# Reading a nanobody interface: UPF0311 protein RS84_02041

The target is the UPF0311 protein RS84_02041, or possibly one domain of it. The binder is a nanobody (VHH) of 121 residues.

Target sequence: MIEPSLEYVFEIRAEIAPDLHIGRGPEEKLSFTPVTGGTVHGPRLSGTVLSGGGDWAVERFGTAQLEARYLIKAADGAVIDILNRGYFRATPEVWSRMEAGEDVPEDDPGLYFRTAPVFQTDAPQHRWLAESQFVGLARDEDGAVCIRVFLLT

Starting nanobody: QVQLQESGGGLVQPGGSLRLSCAASGFTFSEHNMYWVRQAPEKGLEWVSTIDSENGETYYADSVKGRFTVSRDNAKNTLYLQMNSLKPEDAAQYYCAKVTEFSFFRRNLYRGQGTQVTVSS

The two are predicted to dock like this:
């Protein structure tokens, strides 16, 4: 029986605009957060985040289920699609700090911000992205969502 | 349209007390979480306190716990901050604030003009 292991591969810095309120139920809140740009840096991928995508969030019982979709343009010009599903939960204190504009590190004990991105591309040099499983460790920093992406080996 | 007007700042000695008020209009006050934030000279905004609109729970930054108390009067559309045992490091411009709309990542905190708190001997 193998044990899971993770290799750090790159970080996405997704620049965002203020979210748009879609609706409310008694126990849920729905929103969309536009992605306006950003960068990708790491040992296995560098590039930029293209404007035009976003993150659909459904919050229930203090946890947001996230579904982000956007494009990455690699430094070599290839385009990579990302569907990044995840979960965000914060203590009321961490939530209040984020709402006030403070940065919150990924290891804050009052924060859970984790994702499982899926990639698509036909570029041969990036095909490993479309053939592997990944997890993301996310944080809010300087008004962007930053995600350290790890390959499940 | 949204207006938040802070008052009650002033000069106080270390160990003294002040009570800040914030008059709110232009939105349904009772439906919004309300915040106190502060800014010292050449510093960024620092979260001080939150009062939740749904359950009335209160939350405080570690630096003010046990010394500050946030409260609200929904009938008067007014938010309060009782500040006791004031320290020189509490000196700042204090702002009342609300979220402009639901935000998964905090980006749009609407705040008033602020009120100055000065702590000196």
């Amino acid at each position: 029986m193998i044990e899971p292991s993770l290799e750090y591969v790159f970080e996405i810095r997704a620049e965002i605009a203020p979210d748009l309120h879609i609706g409310r139920g008694p126990e849920e809140k729905l929103s969309f957060t536009p992605v306006t740009g950003g960068t990708v840096h790491g040992p296995r991928l560098s590039g930029t985040v293209l404007s035009g995508g976003g993150d659909w969030a459904v919050e229930r019982f203090g946890t947001a289920q996230l579904e982000a979709r956007y494009l990455i343009k690699a430094a070599d010009g290839a385009v990579i699609d990302i569907l990044n599903r995840g979960y965000f939960r914060a203590t009321p204190e961490v939530w209040s700090r984020m709402e006030a504009g403070e940065d919150v590190p990924e290891d804050d004990p009052g924060l859970y911000f984790r994702t499982a991105p899926v990639f698509q591309t036909d570029a041969p040099q990036h095909r490993w992205l479309a053939e592997s499983q990944f997890v993301g460790l996310a944080r809010d920093e300087d008004g962007a969502v930053c995600i350290r992406v790890f390959l499940l080996t | 349209q949204v207006q938040l007007q802070e008052s009650g700042g002033g000069l106080v000695q270390p160990g003294g007390s002040l009570r800040l008020s914030c008059a709110a209009s232009g939105f349904t006050f009772s439906e919004h979480n309300m915040y106190w934030v502060r800014q010292a000279p050449e510093k960024g905004l620092e979260w001080v306190s939150t009062i939740d609109s749904e359950n009335g729970e209160t939350y405080y930054a570690d630096s003010v716990k046990g010394r500050f108390t946030v409260s609200r009067d929904n009938a008067k559309n007014t938010l309060y901050l009782q500040m006791n045992s004031l320290k020189p490091e509490d000196a700042a411009q204090y702002y009342c604030a609300k979220v402009t709309e639901f935000s998964f990542f905090r980006r749009n905190l609407y705040r008033g003009q602020g009120t100055q708190v000065t702590v000196s001997s």

The site on the target combines a helical stretch from P92 to A100, strand residues including I16, T33, A64, L66, F88, F113, D140 and V145, and loop residues such as D19. All structures and binding effects here are computed, not measured. Numbering runs sequentially along each chain and follows no antibody scheme.

In the starting design, our first lead, binder Y35, W47, T50 and Y59 meet the helical stretch. From the nanobody's third binding loop, CDR3, F104 and F105 lie against hydrophobic strand residues, while R107 pairs with target D140. Every edit is to the binder, and each variant is built on the current lead, the best design so far.

## 1. F102W and R107Y

With F102W and R107Y, predicted binding comes out weaker than for the current lead. In CDR3, F102 only grazes the target, whereas W102 rests against target H21 and K29 and makes a backbone hydrogen bond to H21. Y107 gives up the salt bridge to target D140 and lies against M98 and E99. Binder F104 also shifts from target F88 and W95 toward A57 and E59. The losses may outweigh the tryptophan's gains, but the edits cannot be judged separately.

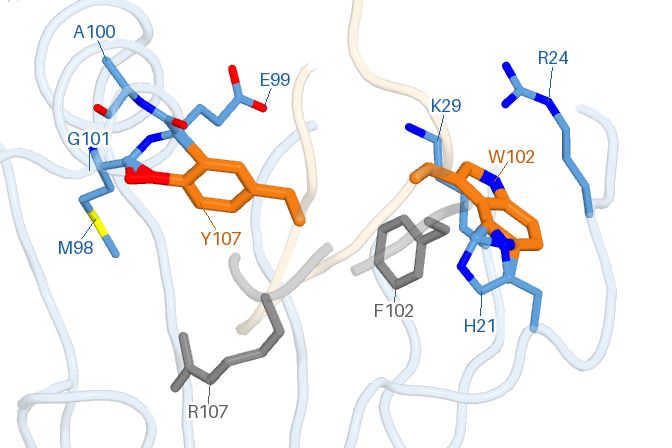
F102W and R107Y near target H21, K29, M98 and E99, with old side chains gray, new ones orange and target residues blue. Here and below, any dashes link polar atoms that lie close in one sampled model; the text goes by what most predictions agree on, which may be fewer bonds.

## 2. S103K

With S103K in place, modelled binding is weaker than for the current lead. The small CDR3 serine just brushes target D19, while lysine reaches I16, A17 and P18. Neighbouring binder residues gain contacts with target P18 and D19, but F104 loses target W95 and F105 loses target I16. Accommodating the long side chain seems to cost more valuable hydrophobic packing.

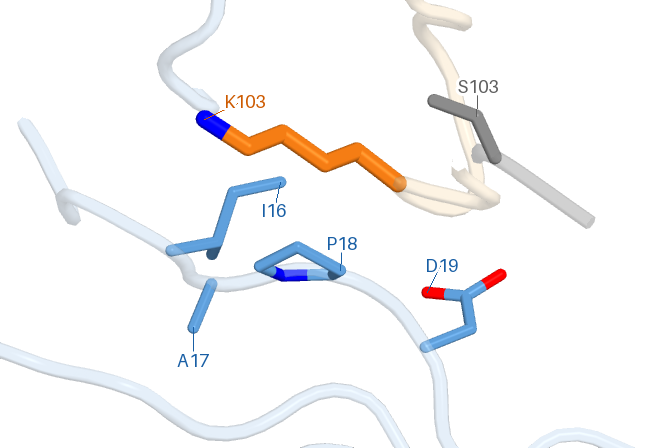
S103K beside target I16, A17, P18 and D19, with the old binder superposed on the new pose.

## 3. F104L and R106S

Following F104L and R106S, the complex is predicted to be more stable. Leucine keeps the backbone hydrogen bond to target D19 and the packing against A64, F88 and W95, though not L66, so an aromatic ring appears unnecessary here. Binder R106 has no steady partner, and its serine replacement only skims target P18 and D19. The contacts do not explain the gain. Both edits carry forward into the new lead.

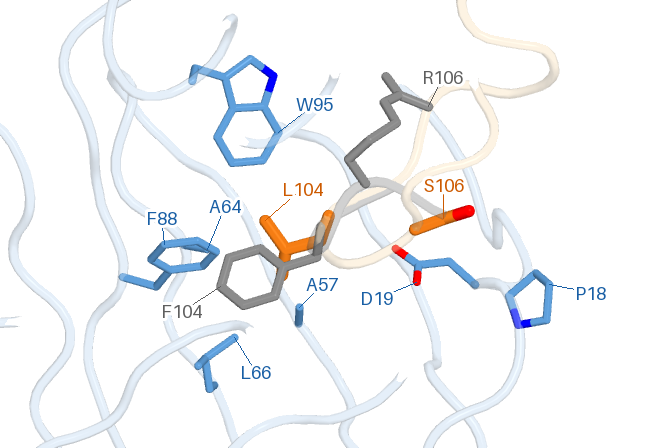
F104L and R106S with target P18, D19, A64, L66, F88 and W95.

## 4. Y59D, E101R and L104K

This variant's engagement with the target likely fades sharply, according to the prediction. In the lead, Y59 of CDR2 lies against target P92 and E93, binder E101 grazes target H21, and L104 occupies a hydrophobic patch. The variant cannot be placed reliably, so its contacts are unknown. Burying lysine among nonpolar residues and bringing aspartate near target E93 are both plausible costs.

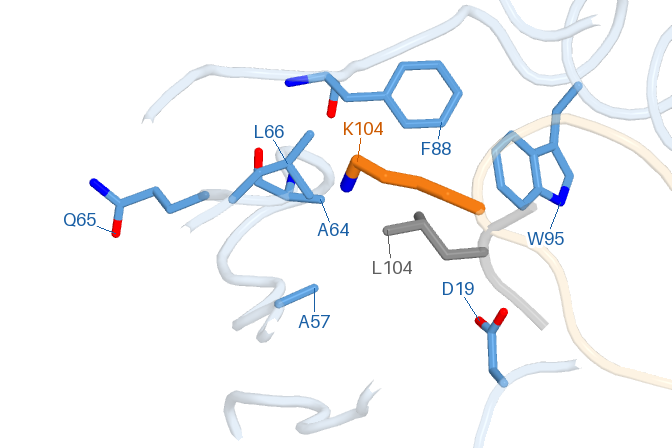
L104K among target D19, A64, L66, F88 and W95, with the variant superposed on the earlier design's pose.

## 5. R107L

For the R107L variant, the interface is expected to bind far worse. The lead's arginine lies against target D140, forms a salt bridge with it and hydrogen-bonds to its backbone. A leucine side chain offers neither charge nor a hydrogen-bond donor, and no dependable bound arrangement emerges. This isolated edit suggests that the arginine is an important anchor.

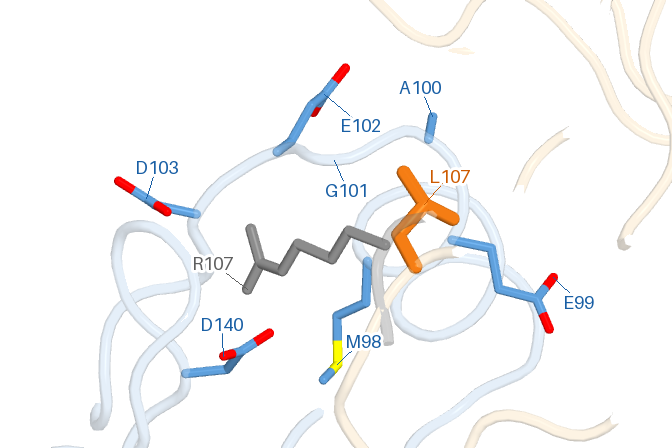
R107L with target M98, E99 and D140.

## 6. Y59I, F102Y and L104M

With Y59I, F102Y and L104M, computed binding comes out weaker than for the current lead. I59 still meets target P92 and E93, and M104 still meets A64, F88 and W95. However, position 104 loses its backbone hydrogen bond to target D19, and Y102 rests against target H21 without the backbone bond that F102 makes. Similar packing may thus conceal a poorer fit of the loop's backbone.

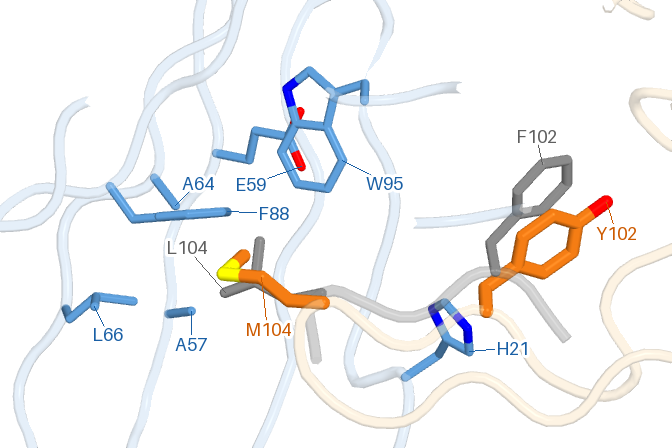
L104M and F102Y with target H21, A64, F88 and W95.

## 7. Y59N, F105Q and R107H

With Y59N, F105Q and R107H in place, predicted binding is far weaker than for the current lead. The lead's F105 nestles among target I16, T33, L66, F88, F113 and V145, a largely nonpolar pocket that probably suits glutamine poorly. Histidine, shorter than arginine and mostly neutral, is an unlikely substitute at target D140, and asparagine offers target P92 and E93 less surface than tyrosine. The variant's placement is too uncertain to show new contacts.

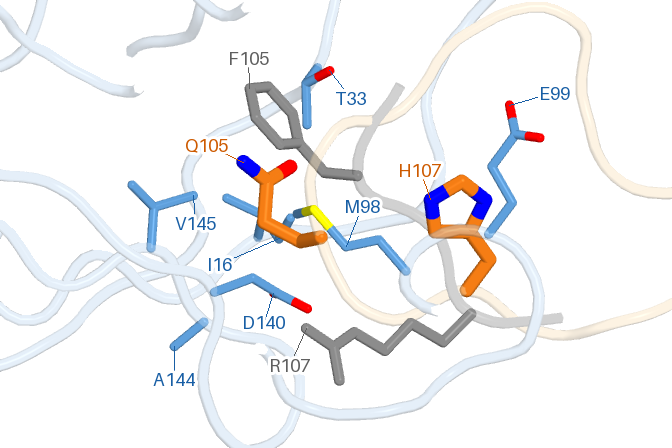
F105Q and R107H with target I16, T33, D140 and V145.

## 8. S103G, L104F and F105L

Following S103G, L104F and F105L, the modelled complex is less stable. Glycine drops the serine's hydrogen bond to target D19, while F104 keeps the same partners as leucine. L105 reaches target I16 and F113 but no longer T33, L66, F88 or V145. An underfilled pocket is a reasonable explanation, although this variant does not isolate it.

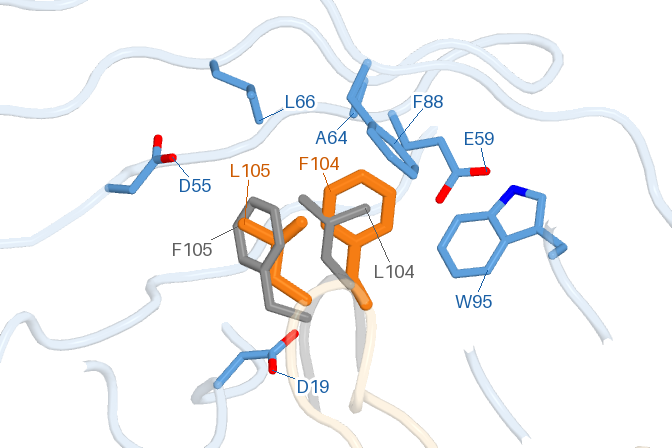
F105L and L104F with target D19, A64, L66, F88 and W95.

## 9. L104V and F105R

This variant's engagement with the target is predicted to fade. The shorter V104 keeps the backbone bond to target D19 but meets A57 in place of A64, F88 and W95. R105 gains a salt bridge to target D140 and a backbone bond to D19, yet retains only F113 from the pocket. The new polar contacts apparently do not repay the lost hydrophobic burial.

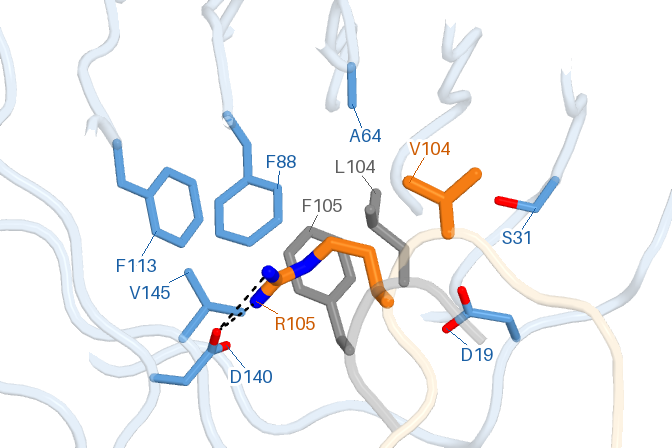
F105R and L104V with target D19, A64, F88, F113 and D140.

## 10. F105K and R107I

For the F105K and R107I variant, the computed interface binds far worse. The edits remove both the ring that fills the target's pocket and the arginine that pairs with target D140. No trustworthy complex is available to inspect. A likely lesson is that placement matters: the loop keeps its net charge, but its charged and hydrophobic positions have traded roles.

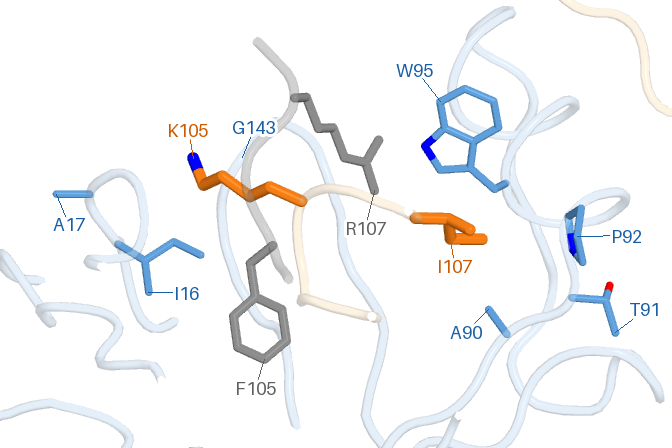
F105K and R107I with target I16, A17, P92 and W95.

## 11. E54Q and R107D

With E54Q and R107D, predicted binding comes out weaker than for the current lead. In CDR2, E54 forms a salt bridge with target R24, whereas neutral Q54 finds no lasting partner. D107 leaves target D140, which would repel it, and lies against target E99 and G101. The lost charge pairs probably account for the decline. The contacts do not explain why this variant suffers less than R107L.

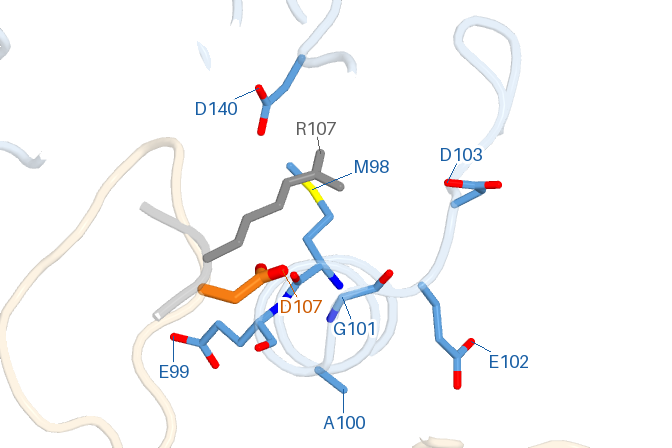
R107D with target E99, G101 and D140.

## 12. Y35L, V99Y and S103G

With Y35L, V99Y and S103G in place, binding is expected to be far weaker than for the current lead. In CDR1, L35 keeps target S96 but loses the tyrosine's packing and hydrogen bond with target E99. In CDR3, Y99 lies against target W95 and E99, where valine hardly reaches, while G103 forfeits the hydrogen bond to target D19.

Elsewhere, binder Y59 loses target E93, F105 loses target F88, and binder D62 approaches the like-charged E93. The damage seems spread across the interface.

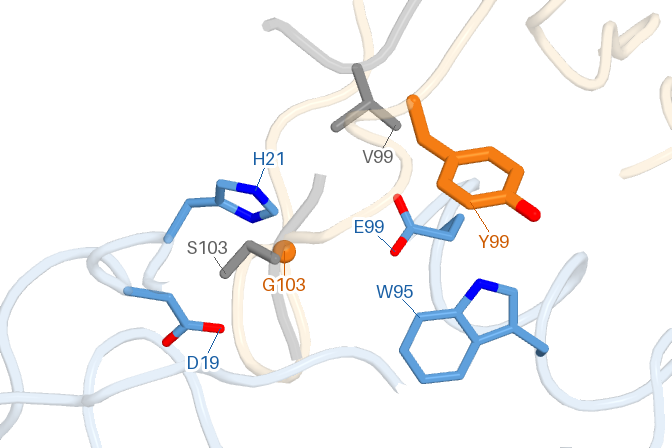
S103G and V99Y with target D19, H21, W95 and E99.

## 13. V99R, F102E and L109V

Following V99R, F102E and L109V, the complex is computed to be more stable. Binder R99 turns a glancing contact with target E99 into packing and a salt bridge. V109 keeps the leucine's contact with target A100, which binder Y35 and W47 now also meet, and framework L45 reaches target G101.

In exchange, binder E102 loses the backbone bond to target H21, S103 and L104 lose their hydrogen bonds to target D19, and Y59 leaves target E93. A closer fit along the helix may outweigh these losses, though no single edit can take the credit. All three carry forward.

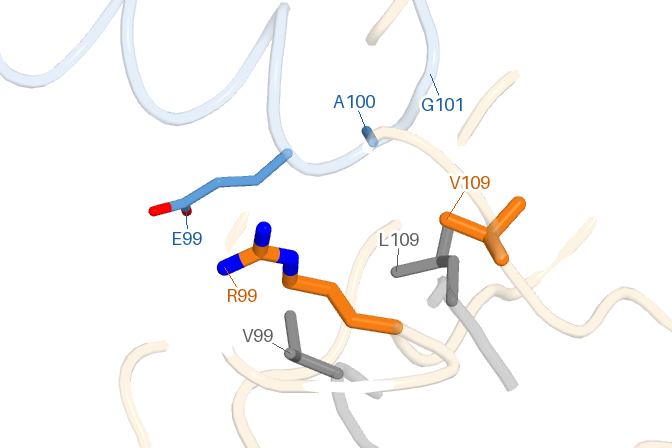
L109V and V99R with target E99, A100 and G101.

## 14. L104D

The L104D variant's engagement with the target is expected to fade sharply. The lead's leucine rests against target A64 and W95; with aspartate, the binder has no convincing placement. The side chains are similar in size, so the likely problem is the cost of stripping water from a carboxylate in nonpolar surroundings. This agrees with variant 4, which includes the opposite charge here.

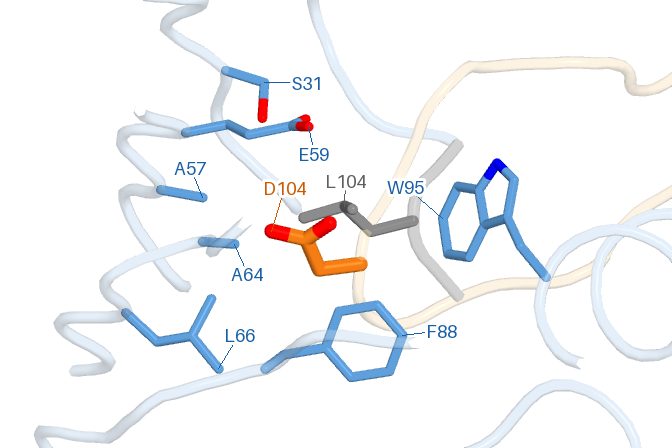
L104D among target A64, L66, F88 and W95.

## 15. F105W

For the F105W variant, the interface is predicted to bind better. Tryptophan keeps the phenylalanine's contacts with target I16, T33, L66, F88, F113, D140 and V145, and adds a hydrogen bond to T33. Binder L104 regains its backbone bond to target D19, while binder E101 leaves target P18. The larger indole ring plausibly fills the pocket more fully while offering its NH to a polar neighbour. The edit carries forward.

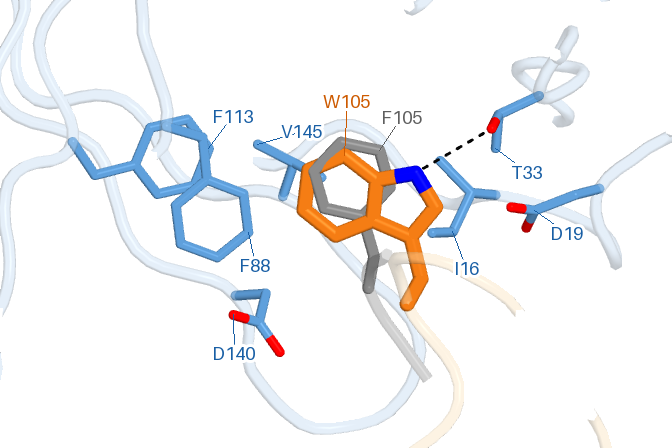
F105W with target I16, T33, F88, F113, D140 and V145.

## 16. T100Y and E101D

With T100Y and E101D, modelled binding comes out about equal to that of the current lead. Neither CDR3 position makes a lasting contact with the target before or after, which probably explains the tolerance. The edits are not kept.

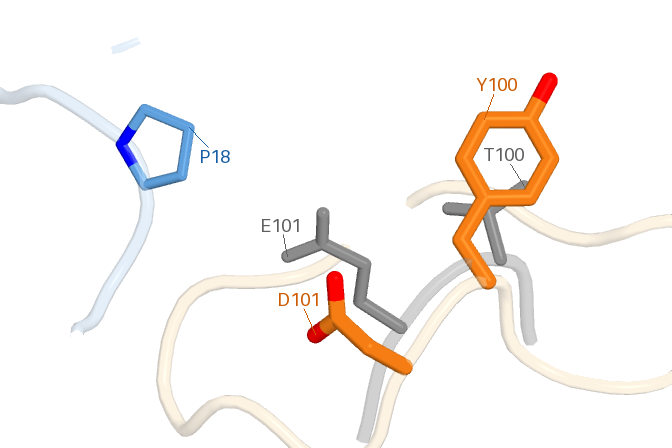
E101D and T100Y with target P18.

## What this target wants from a binder

The best design overall is variant 15, carrying V99R, F102E, F104L, F105W, R106S and L109V, all in CDR3. Its interface is confidently modelled, and its predicted binding is far better than the starting design's.

Final sequence: QVQLQESGGGLVQPGGSLRLSCAASGFTFSEHNMYWVRQAPEKGLEWVSTIDSENGETYYADSVKGRFTVSRDNAKNTLYLQMNSLKPEDAAQYYCAKRTEESLWSRNVYRGQGTQVTVSS

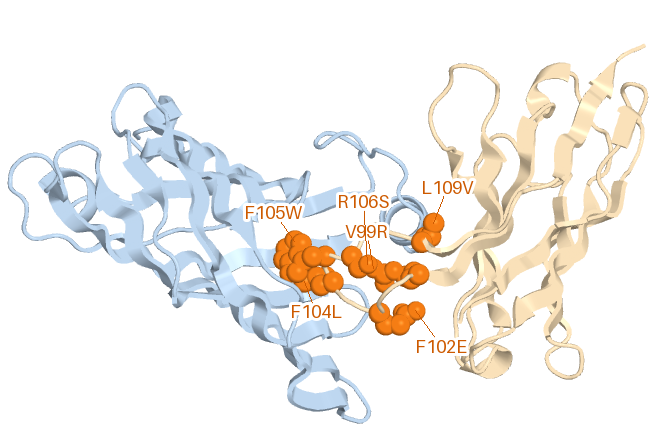
The whole final complex, with the target pale blue, the binder pale orange and side chains that differ from the start as orange spheres.

The predictions favor a hydrophobic centre: leucine at binder position 104 against target A64, F88 and W95, and a large aromatic at 105, preferably tryptophan bonded to target T33. Around it they favor complementary charges. Binder R107 with target D140 has the clearest support, while the evidence for binder R99 with target E99, and binder E54 with target R24, comes from combined edits.

Along the target's helix, the favored design keeps the hydrogen-bonding Y35 and T50, the aromatic W47 and Y59, and a nonpolar residue at 109, although W47 and T50 are never varied. The predictions disfavor charge at 104, smaller or charged replacements at 105, lysine in place of the small S103, and loss of R107. New contacts at the edge generally do not compensate for disturbed packing at the centre.